# Side-chain replacements in a minibinder against filamentous hemagglutinin

The binder covered a helical stretch near the N-terminus of the target, filamentous hemagglutinin from Pseudomonas sp. GL93, together with several neighbouring loops. This surface mixes nonpolar side chains with charges of both signs. The 93-residue binder met it with two helices joined by a long acidic loop. All structures and binding effects described here were inferred by computation, not observed in experiments.

Target sequence: MFSEEGSENAALYPKLKEQLILENLKNLASQDPRLATAVNGSGTNNPNFSIGQGTSTESDQLGKTWVGDGAKKTGDGLGLISADGTRVYRPPMSKDSPFAPTGVQANFERYNINPTTGQRIKVSNGHLNIKD

Starting binder: QLNLFRPDMSLEEVVRHGKRFEVEMAPYLVEKVERRREARRRRRRRRRRDDDDDDDDDDDDDDDDDLEDELYQEAYLFRQIIRKAFQKWLEAQ

Folding the sequences together gives this model.
């Protein structure tokens, strides 16, 4: 059983967490227009959209910025996931898709996580077209 | 905006309050992570792909995060909250 202060802290933590996440997103959006676009999302129920174009090197630099300090590799070892679990960078890979005009894309994904169930909902999936 | 540390706290009070926050929240964070994992196990979800979603998600939603990884994620976020709150307190001095 929490102490009276422990109960107040337990109620405070979700609000502080929400504030931190929002501040981190604002900081990301200020650093590059393509990241700002990935933060903002598609504006529709379809999270998939283009955030622009860049080189493979620019993509990896943006990807490291996107996931931030304390990032870990995804379970398959191919991408990076932010320390808070809400942002994923997938490095450039070949895409056979009419939505990939350069044939190669990297992904900048953002998730909302239900704090009770742990369900992850992809709310933004920014595709960076790669042209070296 | 919510602040963990009031601007009128002394450094000693900030350190004491931050340590108490860490100690009191640790079991809550563990319990919260365990509840989320139990809820996921009870709820069966299948990953689906279609042509509108060209995201070949190589992060397995149900199986990639073991308990240790989720605890790491929550603990890291928790420490960032404290660090950012301390920075804001420093700026107000």

Each replacement was made in the binder and judged against the current lead, initially the starting design.

Trial 1. K84L replaced a second-helix lysine that lay against target L20. The predicted effect was positive, and the variant became the current lead. Leucine kept that contact and added target E23. A fully nonpolar side chain probably suited the neighbouring leucine better, although contacts also shifted around target K72.

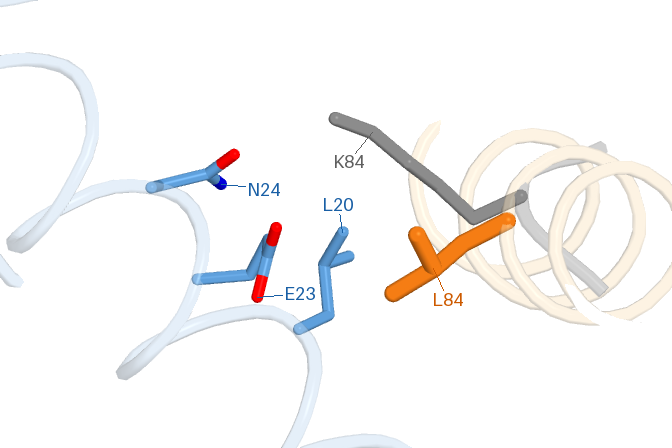
K84L beside target L20, E23 and N24, with the old side chain gray, the new one orange and target residues blue. These views use one predicted model apiece and draw its polar contacts as dashes; the discussion ignores those that don't recur across predictions.

Trial 2. In the first helix, R43Y removed an arginine that touched target Q119 and hydrogen-bonded to the backbone of target T117. The predicted effect was neutral, so the lead stood. Tyrosine only grazed those residues, and the pose shifted; new contacts elsewhere may have compensated.

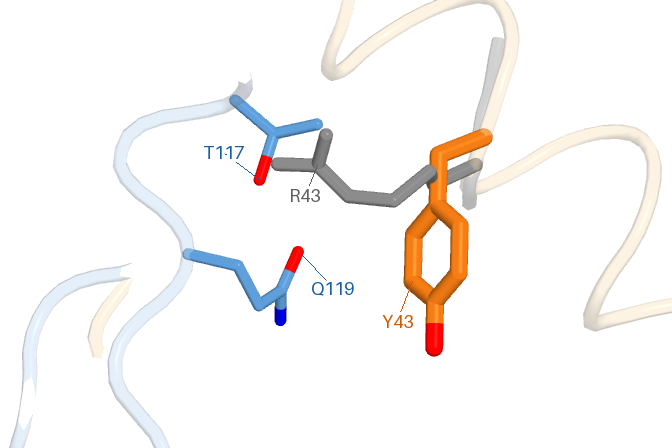
R43Y with target T117 and Q119, the old binder overlaid on the new pose.

Trial 3. D58R reversed the charge of a loop aspartate that scarcely reached target K122. With a neutral predicted effect, it was not kept. Arginine formed a salt bridge with target D76 but approached target R90, so attraction and repulsion may have cancelled.

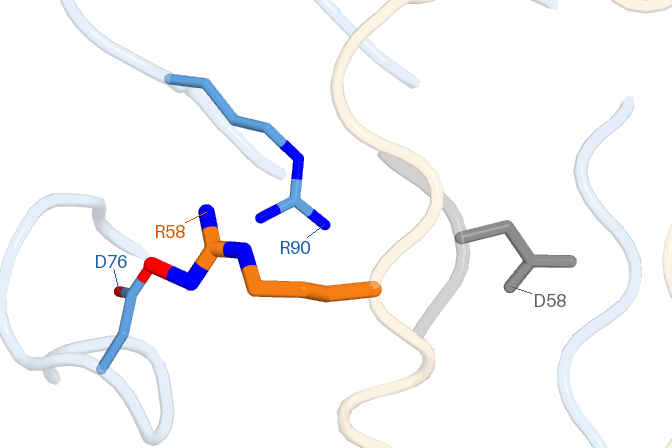
D58R with target D76 and R90, the old binder overlaid on the new pose.

Trial 4. R20W changed a first-helix arginine that just brushed target F2. The predicted effect was negative. Tryptophan settled against target G6 and N9, while binder E24 lost its hydrogen bond to that asparagine. The bulky ring may have disrupted a polar arrangement worth more than the added packing.

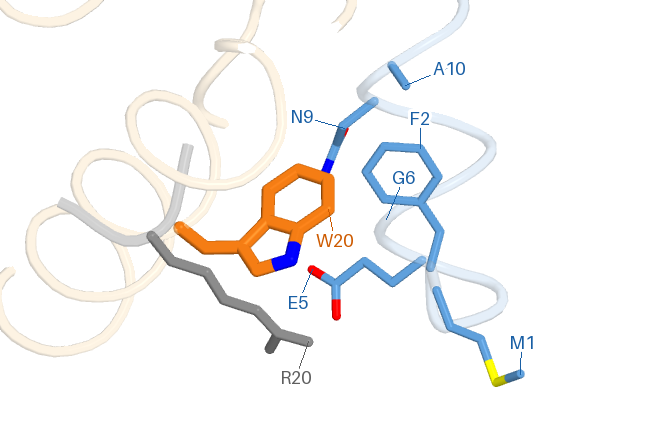
R20W among target F2, E5, G6, N9 and A10.

Trial 5. L77E replaced a second-helix leucine resting on target K17, L20 and D84. Here the predicted effect was strongly negative. Glutamate formed a salt bridge with target K17, but lost target L20 and sat near the like charge of target D84. The new ion pair apparently could not offset that repulsion and the loss of nonpolar packing.

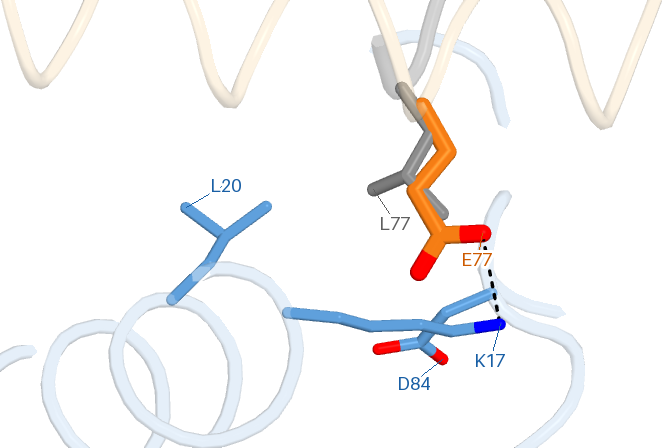
L77E with target K17, L20 and D84.

Trial 6. F21I and D65Y came together. The first-helix phenylalanine had contacted target N9 and L16, and the loop aspartate had formed a salt bridge with target K72. The pair had a negative predicted effect. Isoleucine lost the leucine contact and hardly reached the asparagine, while tyrosine touched the lysine without pairing with its charge. Either change could have been responsible.

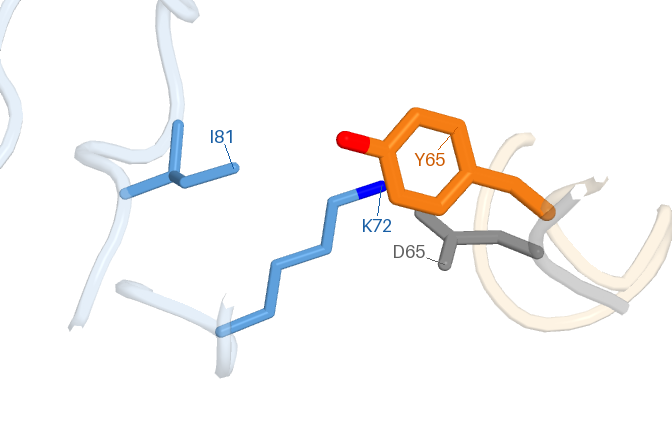
D65Y with target K72 and I81.

Trial 7. Q73E altered a second-helix glutamine that touched target K72 and hydrogen-bonded to the backbone of target G70. The predicted effect was negligible, and the lead was unchanged. Glutamate gave up the hydrogen bond for a salt bridge with the lysine, plausibly an even trade.

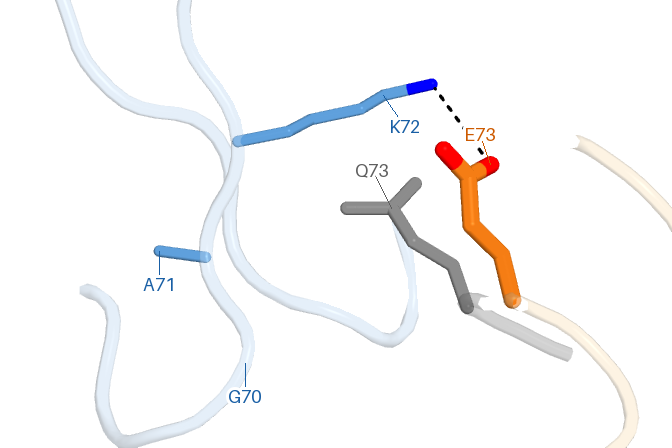
Q73E beside target G70, A71 and K72.

Trial 8. D55N took the charge off a loop aspartate hydrogen-bonded to target H127. This proved neutral in the prediction and was set aside. Asparagine made only marginal contact with the histidine, suggesting that the bond had contributed little.

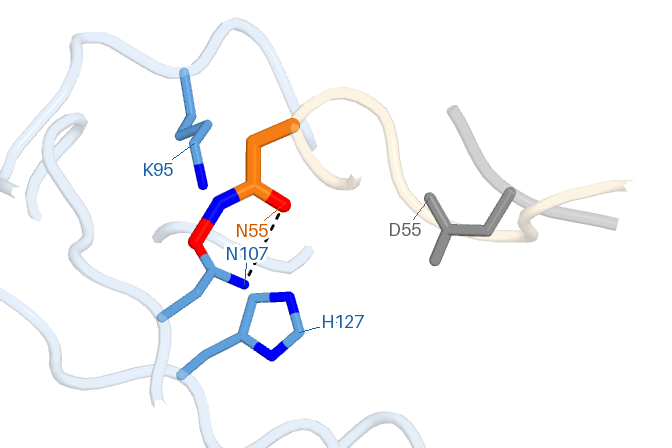
D55N with target K95, N107 and H127, the old binder overlaid on the new pose.

Trial 9. H17R replaced a first-helix histidine at the edge of contact with target N9. A positive predicted effect made this the current lead. Arginine hydrogen-bonded to that asparagine and formed a salt bridge with target E5. Its length and charge probably let it engage partners that histidine could not. Meanwhile, binder L77 lost touch with target K17 and L20.

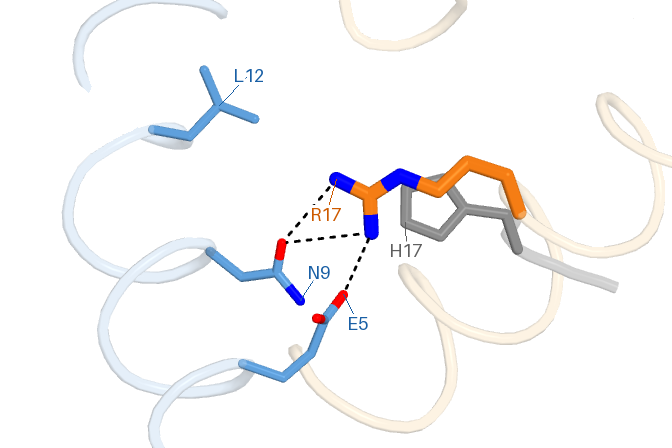
H17R with target E5, N9 and L12.

Trial 10. R36H removed a first-helix arginine lying near the like charge of target K17. The predicted effect was neutral, and arginine stayed in the lead. Histidine hydrogen-bonded to the backbone of target P115 and T116 and rested on target T117 and G118. However, the pose shifted and binder F21 lost target L16, among other changes that may have offset the local gains.

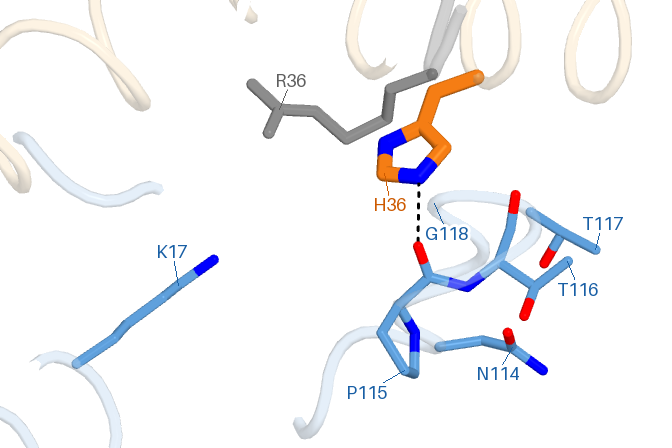
R36H with target K17 and the stretch from N114 to G118.

Trial 11. D54T changed a loop aspartate hydrogen-bonded to target N48. The prediction showed no appreciable effect, and the replacement was dropped. Threonine found no consistent partner, so the original contact seemed dispensable.

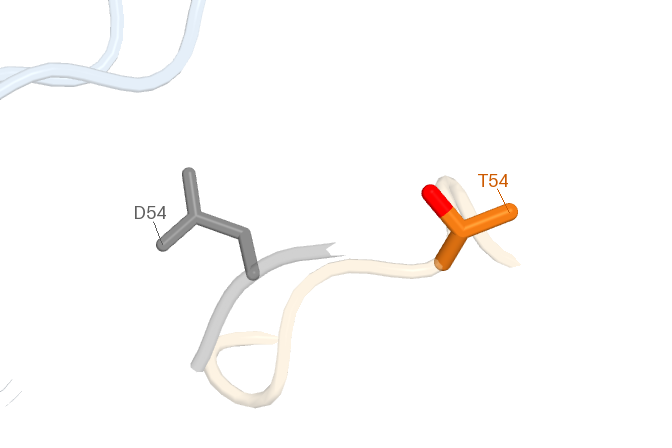
D54T, the old binder overlaid on the new pose, with no target residue near enough to draw.

Trial 12. D59E and F78L were combined. The loop aspartate had a salt bridge with target R90, and the second-helix phenylalanine lay against target Y13. The predicted effect was positive, and both passed into the current lead. Glutamate had no lasting target contact, while leucine kept the tyrosine. Elsewhere, binder D63 paired with target K72 and binder Q73 hydrogen-bonded to the backbone of target G70. The contacts did not clearly explain the gain or assign it to either replacement.

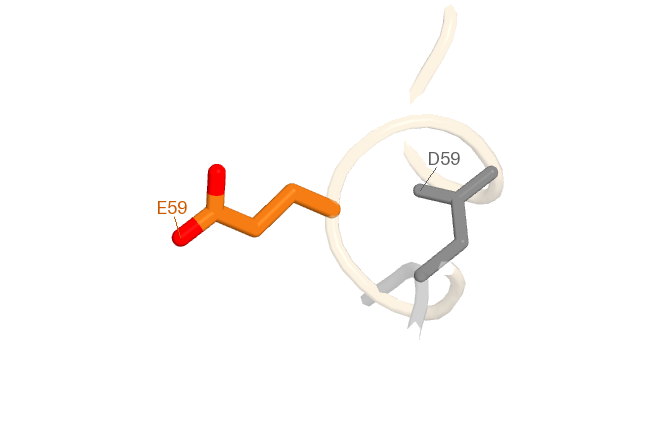
D59E, the old binder overlaid on the new pose, with no target residue within drawing range.

Trial 13. Y28H and L77F changed one residue in each helix. The tyrosine had covered target F2 and A10, and the leucine now sat on target A83 and D84. Together they gave a negative predicted effect. Histidine made no stable contact, whereas phenylalanine reached target K17, L20, I21 and D84. Lost tyrosine packing or an oversized ring at position 77 could each account for the result.

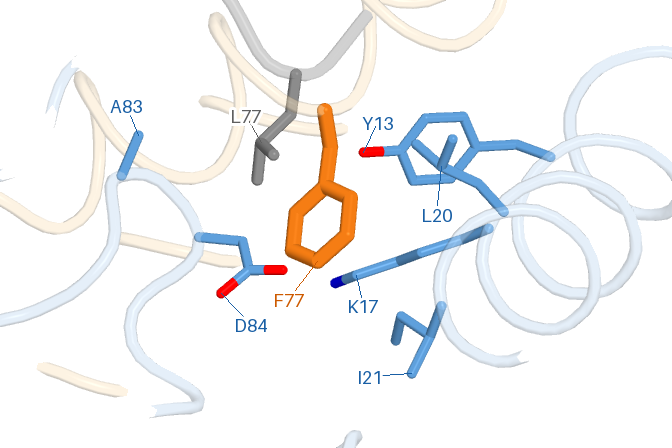
L77F among target Y13, K17, L20, I21, A83 and D84.

Trial 14. I81D replaced a second-helix isoleucine nestled among target Y13, L16, K17 and L20. The predicted effect was strongly negative. No reliable pose emerged, so new contacts could not be assigned. A short, charged side chain would probably leave this largely hydrophobic patch unfilled and be costly to bury.

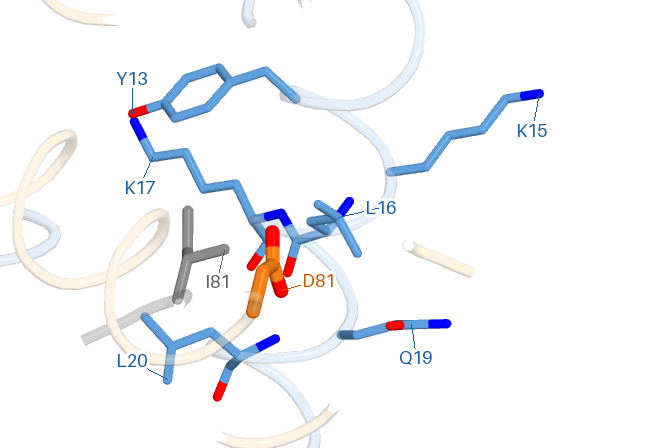
I81D with target Y13, L16, K17 and L20, the variant overlaid on the earlier design's pose.

Trial 15. R36H was paired with L77V. The arginine had touched target G118 and lain near target K17; the leucine had contacted target A83 and D84. The predicted effect was positive, and the double variant became the current lead. Histidine avoided the like-charge encounter, hydrogen-bonded to the backbone of target P115 and lay on target T117 and G118. Valine kept both of the leucine's partners, and binder F21 gained target Y13. R36H alone had been neutral on an earlier lead, so the gain may have come from valine or from the combination in this background.

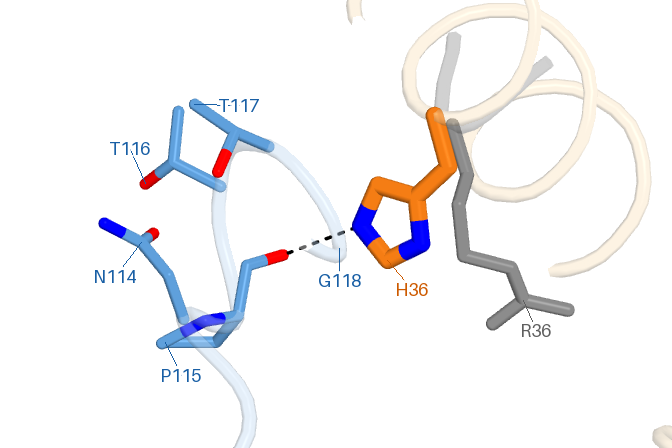
R36H beside the target stretch from N114 to G118.

Trial 16. M25F replaced a first-helix methionine lying across target N9, A10 and Y13. The predicted effect was negative. Phenylalanine touched the same three residues, but binder F21 lost target Y13. The rigid ring may have crowded a space that flexible methionine shared more easily.

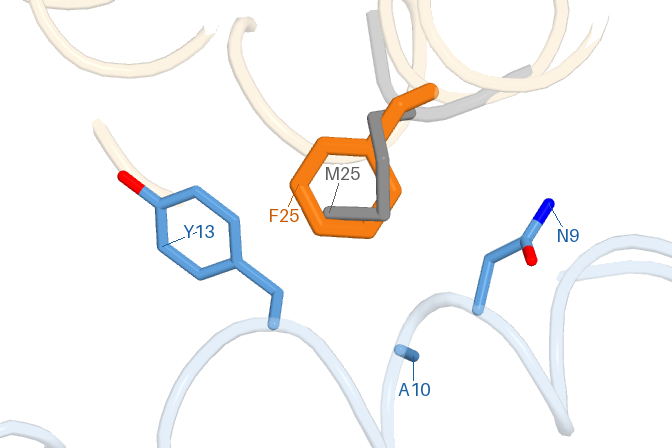
M25F with target N9, A10 and Y13.

The best design was the lead from trial 15, carrying H17R, R36H, D59E, L77V, F78L and K84L. Its modelled interface was confident, and its predicted improvement over the start was large.

Final binder: QLNLFRPDMSLEEVVRRGKRFEVEMAPYLVEKVERHREARRRRRRRRRRDDDDDDDDDEDDDDDDDLEDELYQEAYVLRQIIRLAFQKWLEAQ

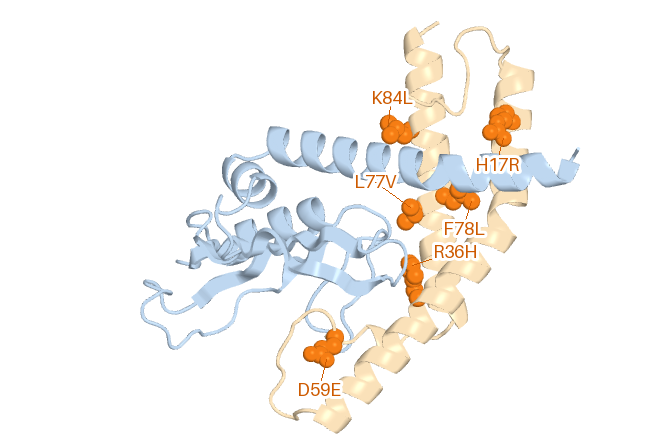
The final complex, with the target pale blue, the binder pale orange and side chains that differ from the start as orange spheres.

The predictions favored, above all, nonpolar coverage of target Y13, L16 and L20. Binder I81 sat at the centre, with leucine at 84, flexible methionine at 25 and leucine at 78 around it. Binder F21 and Y28 extended this surface, although each was replaced only as part of a pair. Position 77 accommodated a modest aliphatic side chain, leucine or valine.

At the polar rim, the predictions favored arginine at binder position 17, within reach of target E5 and N9, and arginine over tryptophan at 20. Histidine at 36 fitted the target backbone around P115, but accompanied a gain only alongside V77. Single replacements in the acidic loop made little difference. The clearest things to avoid were acidic side chains at binder positions 77 and 81, even where a salt bridge was available, followed by bulky rings at 20 and 25.